Substitutions in a minibinder against a MoaD family protein

The target was a bacterial MoaD family protein.

Target sequence: MDMKVKFFAYIRDYTNSREIEFGYCKTVRELLQRLCKKYGQKFKDRVFKGEELSGEVLILVNGRDIVHLNHLNTTLNEDDEICIFPVIAGG

Starting binder: MREMIRRIRSMSEDEFEDLADRILYSAEADVQPADIESLLSVRRGLPVIDPDAARRMLEVAARLL

A model of the two together, with the target as the first chain:
């Protein structure tokens, strides 16, 4: 029934949580949009650049990066585990 | 390497999340998306898309533990 969303490293600075149970979302886009509503503009600025992913976060669904799935259109199931990590670039 | 894989797979969720945080906060190497996905694939017993990344992450984990 509820999805599990985990936050890592500096992502937790914006969420103040390591893990939450979140209501079902049909797609990754819906999930991220609702998380942006919950956590505010600073979270949104890290996750999105316009309507697309910023490239500053890594999103895994059940251990798989969404770039290997269907990106923001990746469909989600009840009980899915979503992990959100920061992308740390050198230099 | 087999010892570290066994340890990663046997960790509690809290212990693994702490390790992942330490890796991400570490100044030792650039962490790429494939690196983190590879570590999680090892833990979950999934096929590893990038074996070299998995080896690097296991080596980093060994230094931090």
């Amino acid at each position: 029934m509820d999805m599990k969303v985990k936050f890592f490293a500096y992502i937790r600075d914006y969420t103040n949580s390591r893990e939450i149970e979140f209501g079902y979302c049909k797609t990754v886009r819906e999930l991220l949009q609702r998380l942006c509503k919950k956590y505010g503009q600073k979270f949104k600025d890290r996750v999105f650049k316009g309507e697309e992913l910023s490239g500053e976060v890594l999103i895994l669904v059940n251990g798989r990066d969404i770039v290997h799935l269907n990106h923001l259109n990746t469909t989600l199931n009840e009980d899915d585990e979503i992990c959100i990590f920061p992308v740390i670039a050198g230099g | 390497m087999r010892e570290m894989i066994r340890r990663i797979r046997s960790m509690s969720e809290d212990e693994f999340e702490d390790l992942a945080d330490r890796i991400l906060y570490s100044a030792e190497a650039d962490v790429q998306p494939a690196d983190i996905e590879s570590l999680l694939s090892v833990r979950r017993g999934l096929p590893v898309i990038d074996p070299d990344a998995a080896r690097r992450m296991l080596e980093v984990a060994a230094r931090l533990l």

All structures and binding effects here came from computation, not measurement.

Step 1. In the Y25E variant, the binder's predicted hold on the target was about the same as that of the starting design, the initial reference. Binder Tyr25, in helix 2, had rested against target Ala9 and hydrogen-bonded to the backbone of Ala9 and Tyr10. Glutamate made no lasting contact, suggesting that those interactions contributed little.

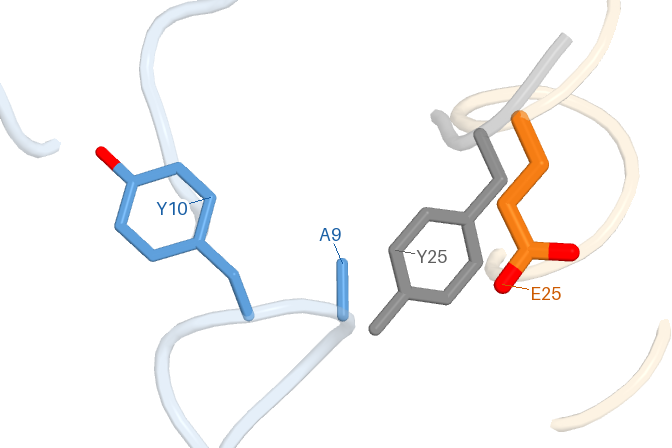
Y25E beside target Ala9 and Tyr10, with the old side chain gray, the new one orange and target residues blue. The close-ups each come from a single predicted structure, whose polar contacts are dashed; the discussion ignores those that don't recur across predictions.

Step 2. According to the model, E37Y likely had little effect on binding. Binder Glu37, in helix 3, had formed a salt bridge with target Arg64 and hydrogen bonds to His68 and the Asp65 backbone. In a shifted pose, tyrosine lay against target Leu60, Asn62, Gly63 and Cys83 and hydrogen-bonded to Glu81, apparently an even trade.

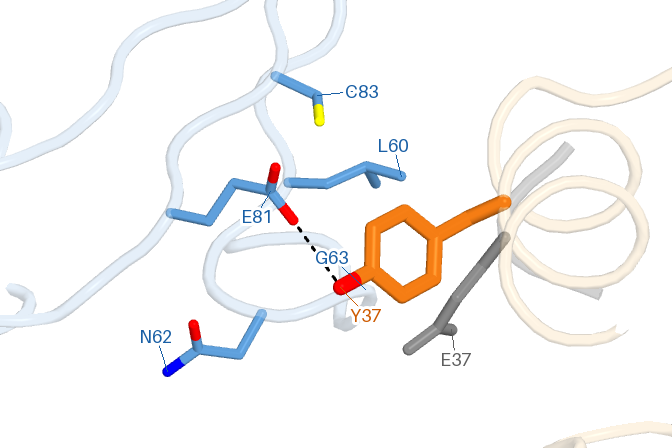
E37Y near target Leu60, Asn62, Gly63, Glu81 and Cys83, with the old binder laid onto the new pose.

Step 3. Next came P47Y with I49L, which tended to leave predicted binding alone. In the binder loop after helix 3, Tyr47 only grazed target Arg64, losing proline's backbone hydrogen bond to it. Leu49, similar in size to isoleucine, kept the contacts with target Arg64 and His68.

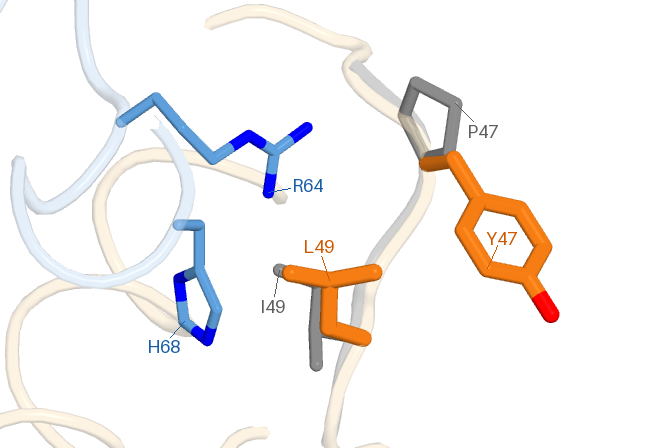
P47Y and I49L beside target Arg64 and His68.

Step 4. L40G left modelled binding about unchanged. Binder Leu40, in helix 3, had sat against target Leu60 and Phe85, and glycine lost both contacts. Leucine seemed to gain little from this hydrophobic patch.

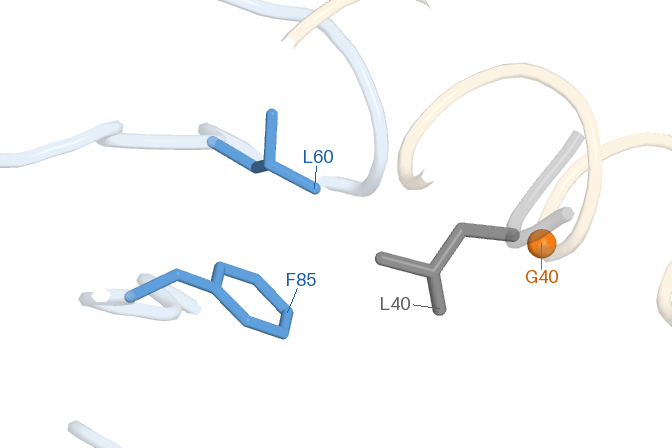
L40G beside target Leu60 and Phe85.

Step 5. Predicted binding with E17Q and D21L worsened. In binder helix 2, Glu17 had formed salt bridges with target Lys6 and Arg18, while binder Asp21 had paired with target Arg12 and hydrogen-bonded to the Ala9 backbone. The variant could not be placed reliably. Removing acids opposite a basic patch was a plausible cause, though neither substitution was isolated.

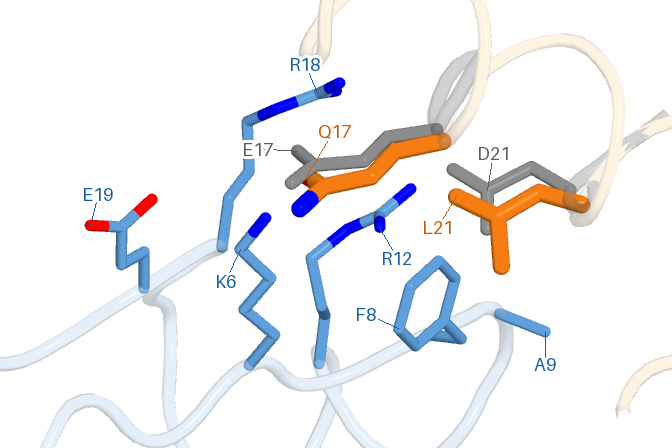
E17Q and D21L laid onto the earlier pose, near target Lys6, Phe8, Ala9, Arg12, Arg18 and Glu19.

Step 6. The short version for Y25M, V31W and E37Q: worse predicted binding. The substitutions replaced the binder's tyrosine beside target Ala9, enlarged a helix 3 valine that skimmed target Ile88, and neutralized the acid paired with target Arg64. No dependable pose emerged, so the contacts could not single out a cause.

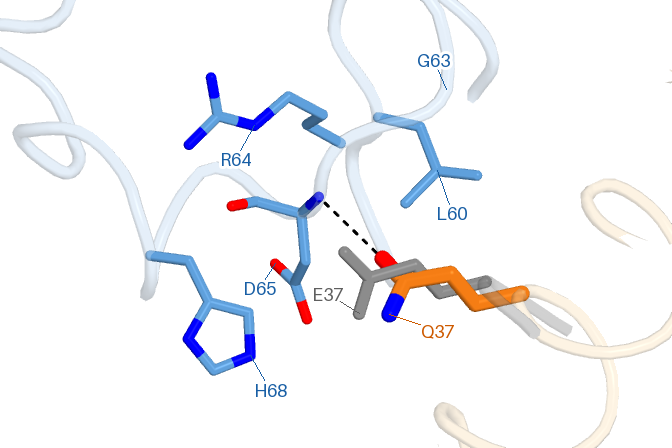
E37Q near target Leu60, Gly63, Arg64, Asp65 and His68.

Step 7. In the P33W variant, the binder's computed hold was weaker. Binder Pro33, in helix 3, had nestled against target Leu58. Tryptophan may have been too bulky there, but the variant's placement was too uncertain to tell.

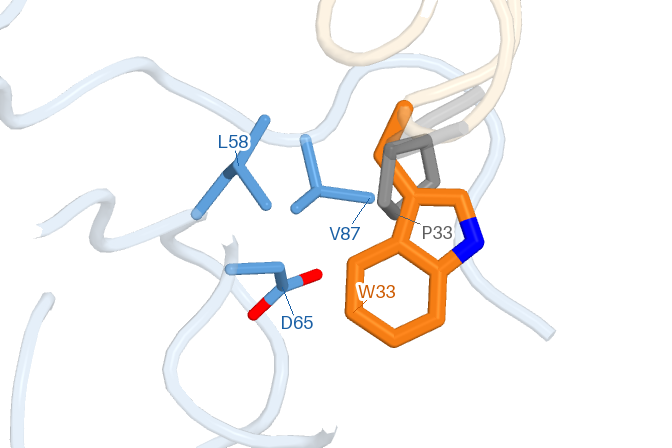
P33W near target Leu58, Asp65 and Val87.

Step 8. From what the model said, I36F likely made little difference to binding. Binder Ile36, in helix 3, had touched target Leu58 and Phe85, whereas phenylalanine met only Phe85. The aromatic contact may have offset the loss.

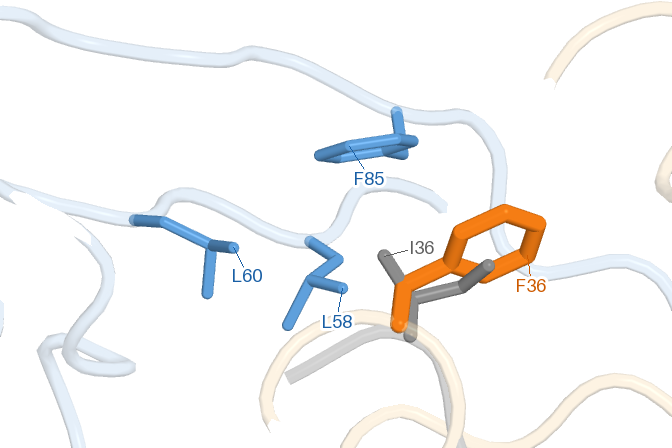
I36F near target Leu58, Leu60 and Phe85.

Step 9. Then came D21W, which tended to worsen modelled binding. A large neutral ring could not reproduce binder Asp21's salt bridge with target Arg12, and the model found no convincing arrangement. Together with step 5, this suggested that the position favored a small acid over a hydrophobic residue.

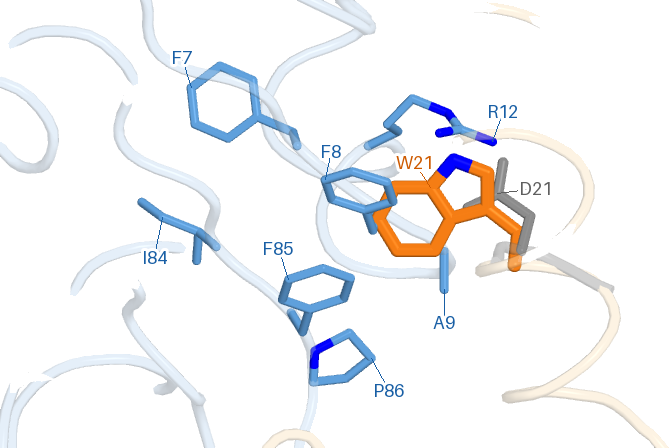
D21W laid onto the earlier pose, near target Phe8, Ala9, Arg12 and Phe85.

Step 10. L40F greatly strengthened predicted binding, and the variant replaced the starting design as the reference. Binder Phe40 kept leucine's contacts with target Leu60 and Phe85 and also reached Phe8. Elsewhere, binder Leu46 met target Gly63 and binder Asp30 hydrogen-bonded to the target Gly91 backbone, while binder Glu37 lost its salt bridge. Since glycine had done about as well as leucine, the ring probably filled the hydrophobic patch in a way leucine could not.

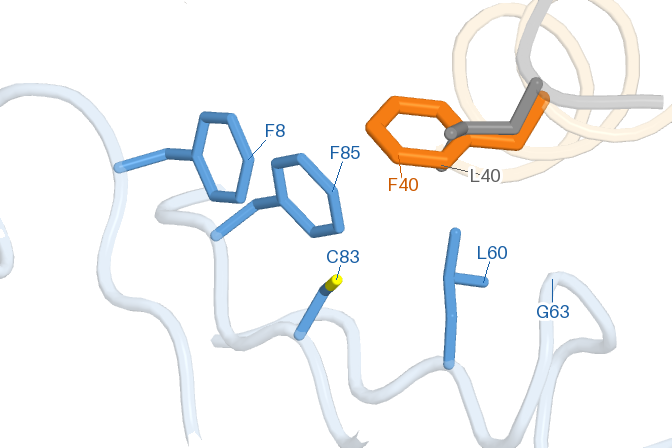
L40F among target Phe8, Leu60, Gly63, Cys83 and Phe85.

Step 11. Computed binding with E17D, D18E and I49L improved, and all three entered the reference. In binder helix 2, the shorter Asp17 kept its salt bridge with target Lys6 but lost Arg18. The longer binder Glu18 reached target Arg12 as well as Arg18, and binder Leu49 preserved the loop contacts. Binder Glu13 also gained a salt bridge with target Lys4. Better charge pairing was a possible explanation, but no substitution could be credited alone.

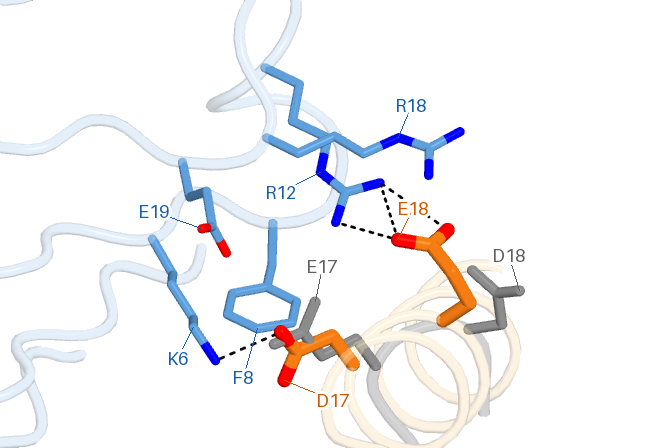
E17D and D18E near target Lys6, Phe8, Arg12, Arg18 and Glu19.

Step 12. The short version for M1D: likely no change in predicted binding. Neither residue at the binder's N-terminus engaged the target consistently. Binder Glu18 lost its salt bridge with target Arg12, hinting that this pairing was dispensable.

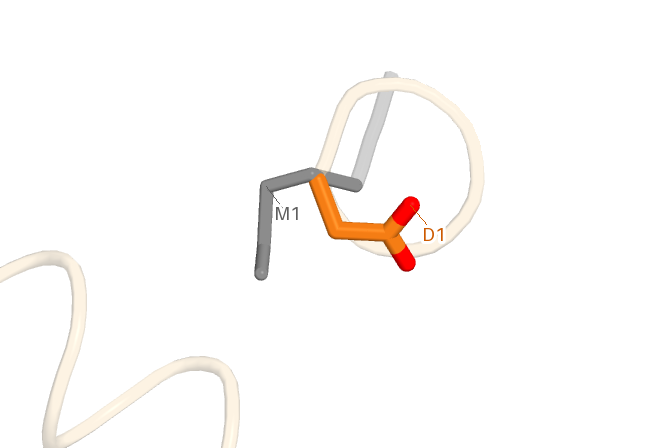
M1D, with no target residue close enough to be drawn.

Step 13. In the variant with V31A and R44Y, the modelled hold was about unchanged, and the reference stood. In binder helix 3, Arg44 had formed a salt bridge with target Glu81 and a hydrogen bond to the Asn62 backbone. Tyrosine instead hydrogen-bonded to Glu81 and lay across Asn62 and Gly63, perhaps a comparable fit. Binder Ala31 only brushed target Ile88.

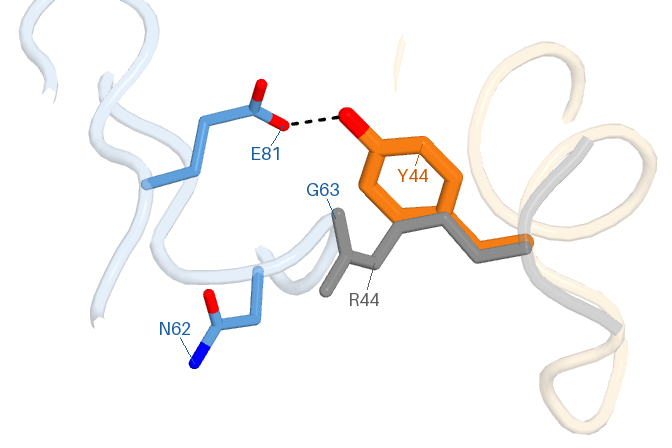
R44Y beside target Asn62, Gly63 and Glu81.

Step 14. According to the model, D35F with R44Y likely enhanced binding, and both entered the reference. Binder Tyr44 made the same contacts as in step 13, while position 35, also in helix 3, had no persistent target contact before or after. However, binder Leu24 now met target Pro86, and binder Tyr25 and Gln32 engaged target Ile88. Phe35 may have acted indirectly on how the helices sat, but it was never tried alone.

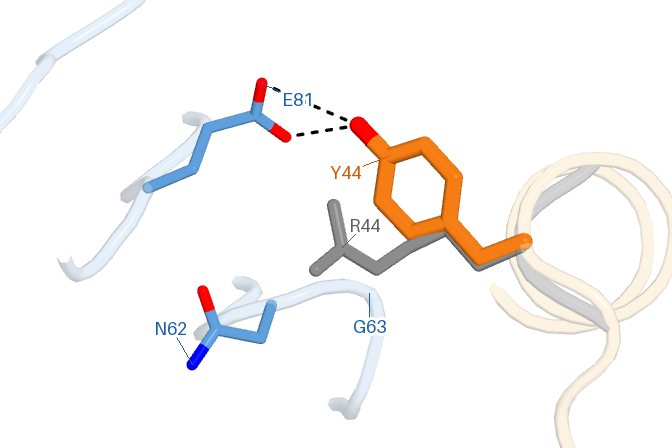
R44Y with target Asn62, Gly63 and Glu81.

Step 15. Next came P33W with Y44L, which tended to worsen predicted binding. Binder Trp33 leaned on target Leu58, while binder Ile36 lost that contact. Binder Leu44, lacking a hydroxyl, gave up the hydrogen bond to target Glu81 and scarcely reached Asn62 and Gly63. Either substitution could have contributed, and neither was kept.

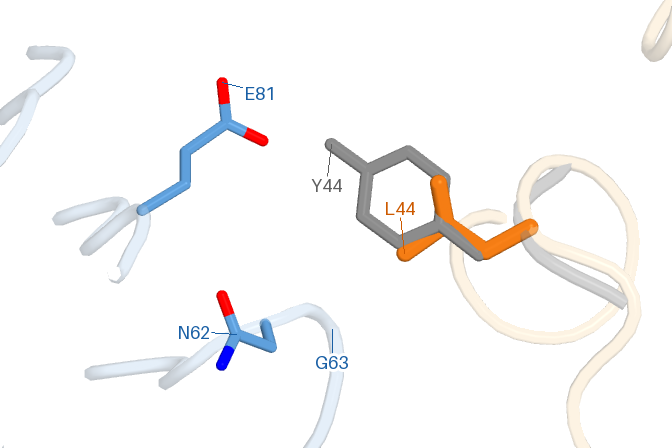
Y44L beside target Asn62, Gly63 and Glu81.

Step 16. A29G, E37L and F40T, all in binder helix 3, together greatly weakened computed binding. Thr40 touched target Leu60 and hydrogen-bonded to the Gly63 backbone, but lost the ring's contacts with Cys83 and Phe85. Binder Leu37 lost the polar links to target Arg64, Asp65 and His68, and binder Gly29, in slight contact with target Ile88, may have loosened the helix. Step 10 made the missing ring a likely contributor, though its share was not isolated.

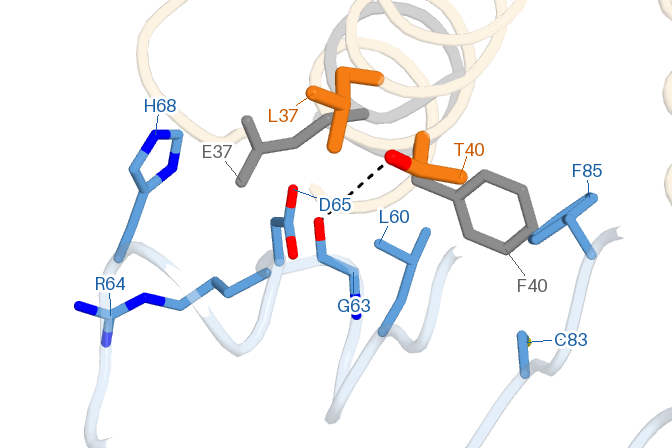
F40T and E37L near target Leu60, Gly63, Arg64, Asp65, His68, Cys83 and Phe85.

The best design was the step 14 reference, carrying E17D, D18E, D35F, L40F, R44Y and I49L. It was predicted to bind far better than the start, with a confidently modelled interface.

Final binder: MREMIRRIRSMSEDEFDELADRILYSAEADVQPAFIESLFSVRYGLPVLDPDAARRMLEVAARLL

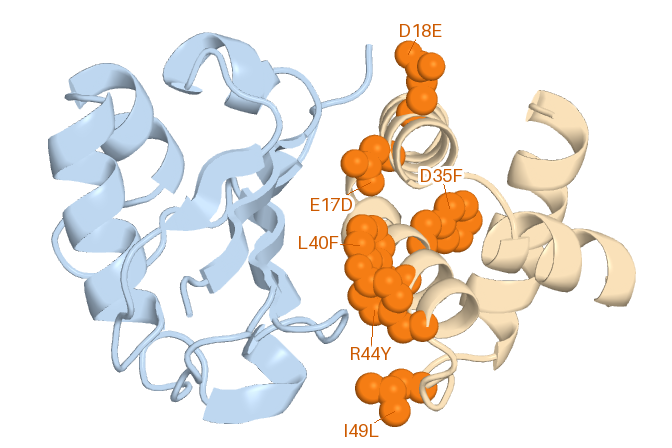
The final complex, with the target pale blue, the binder pale orange and side chains that differ from the start as orange spheres.

The predictions most clearly favored phenylalanine at binder position 40, against target Leu60, Gly63, Cys83 and Phe85, with hydrophobic binder Leu24 and Ile36 also covering Phe85. They favored acids on helix 2, especially binder Asp21 opposite target Arg12, accompanied by Glu13 and Asp17 facing target Lys6. Binder Tyr44, hydrogen-bonded to target Glu81, was favored in combination with binder Phe35. Binder Glu37 supplied polar contacts around target Arg64, though tyrosine was tolerated there in the starting design. The predictions argued against tryptophan at binder positions 21 and 33 and, on the evidence of combined substitutions only, against neutralizing both acids at 17 and 21 or giving up the rings at 40 and 44.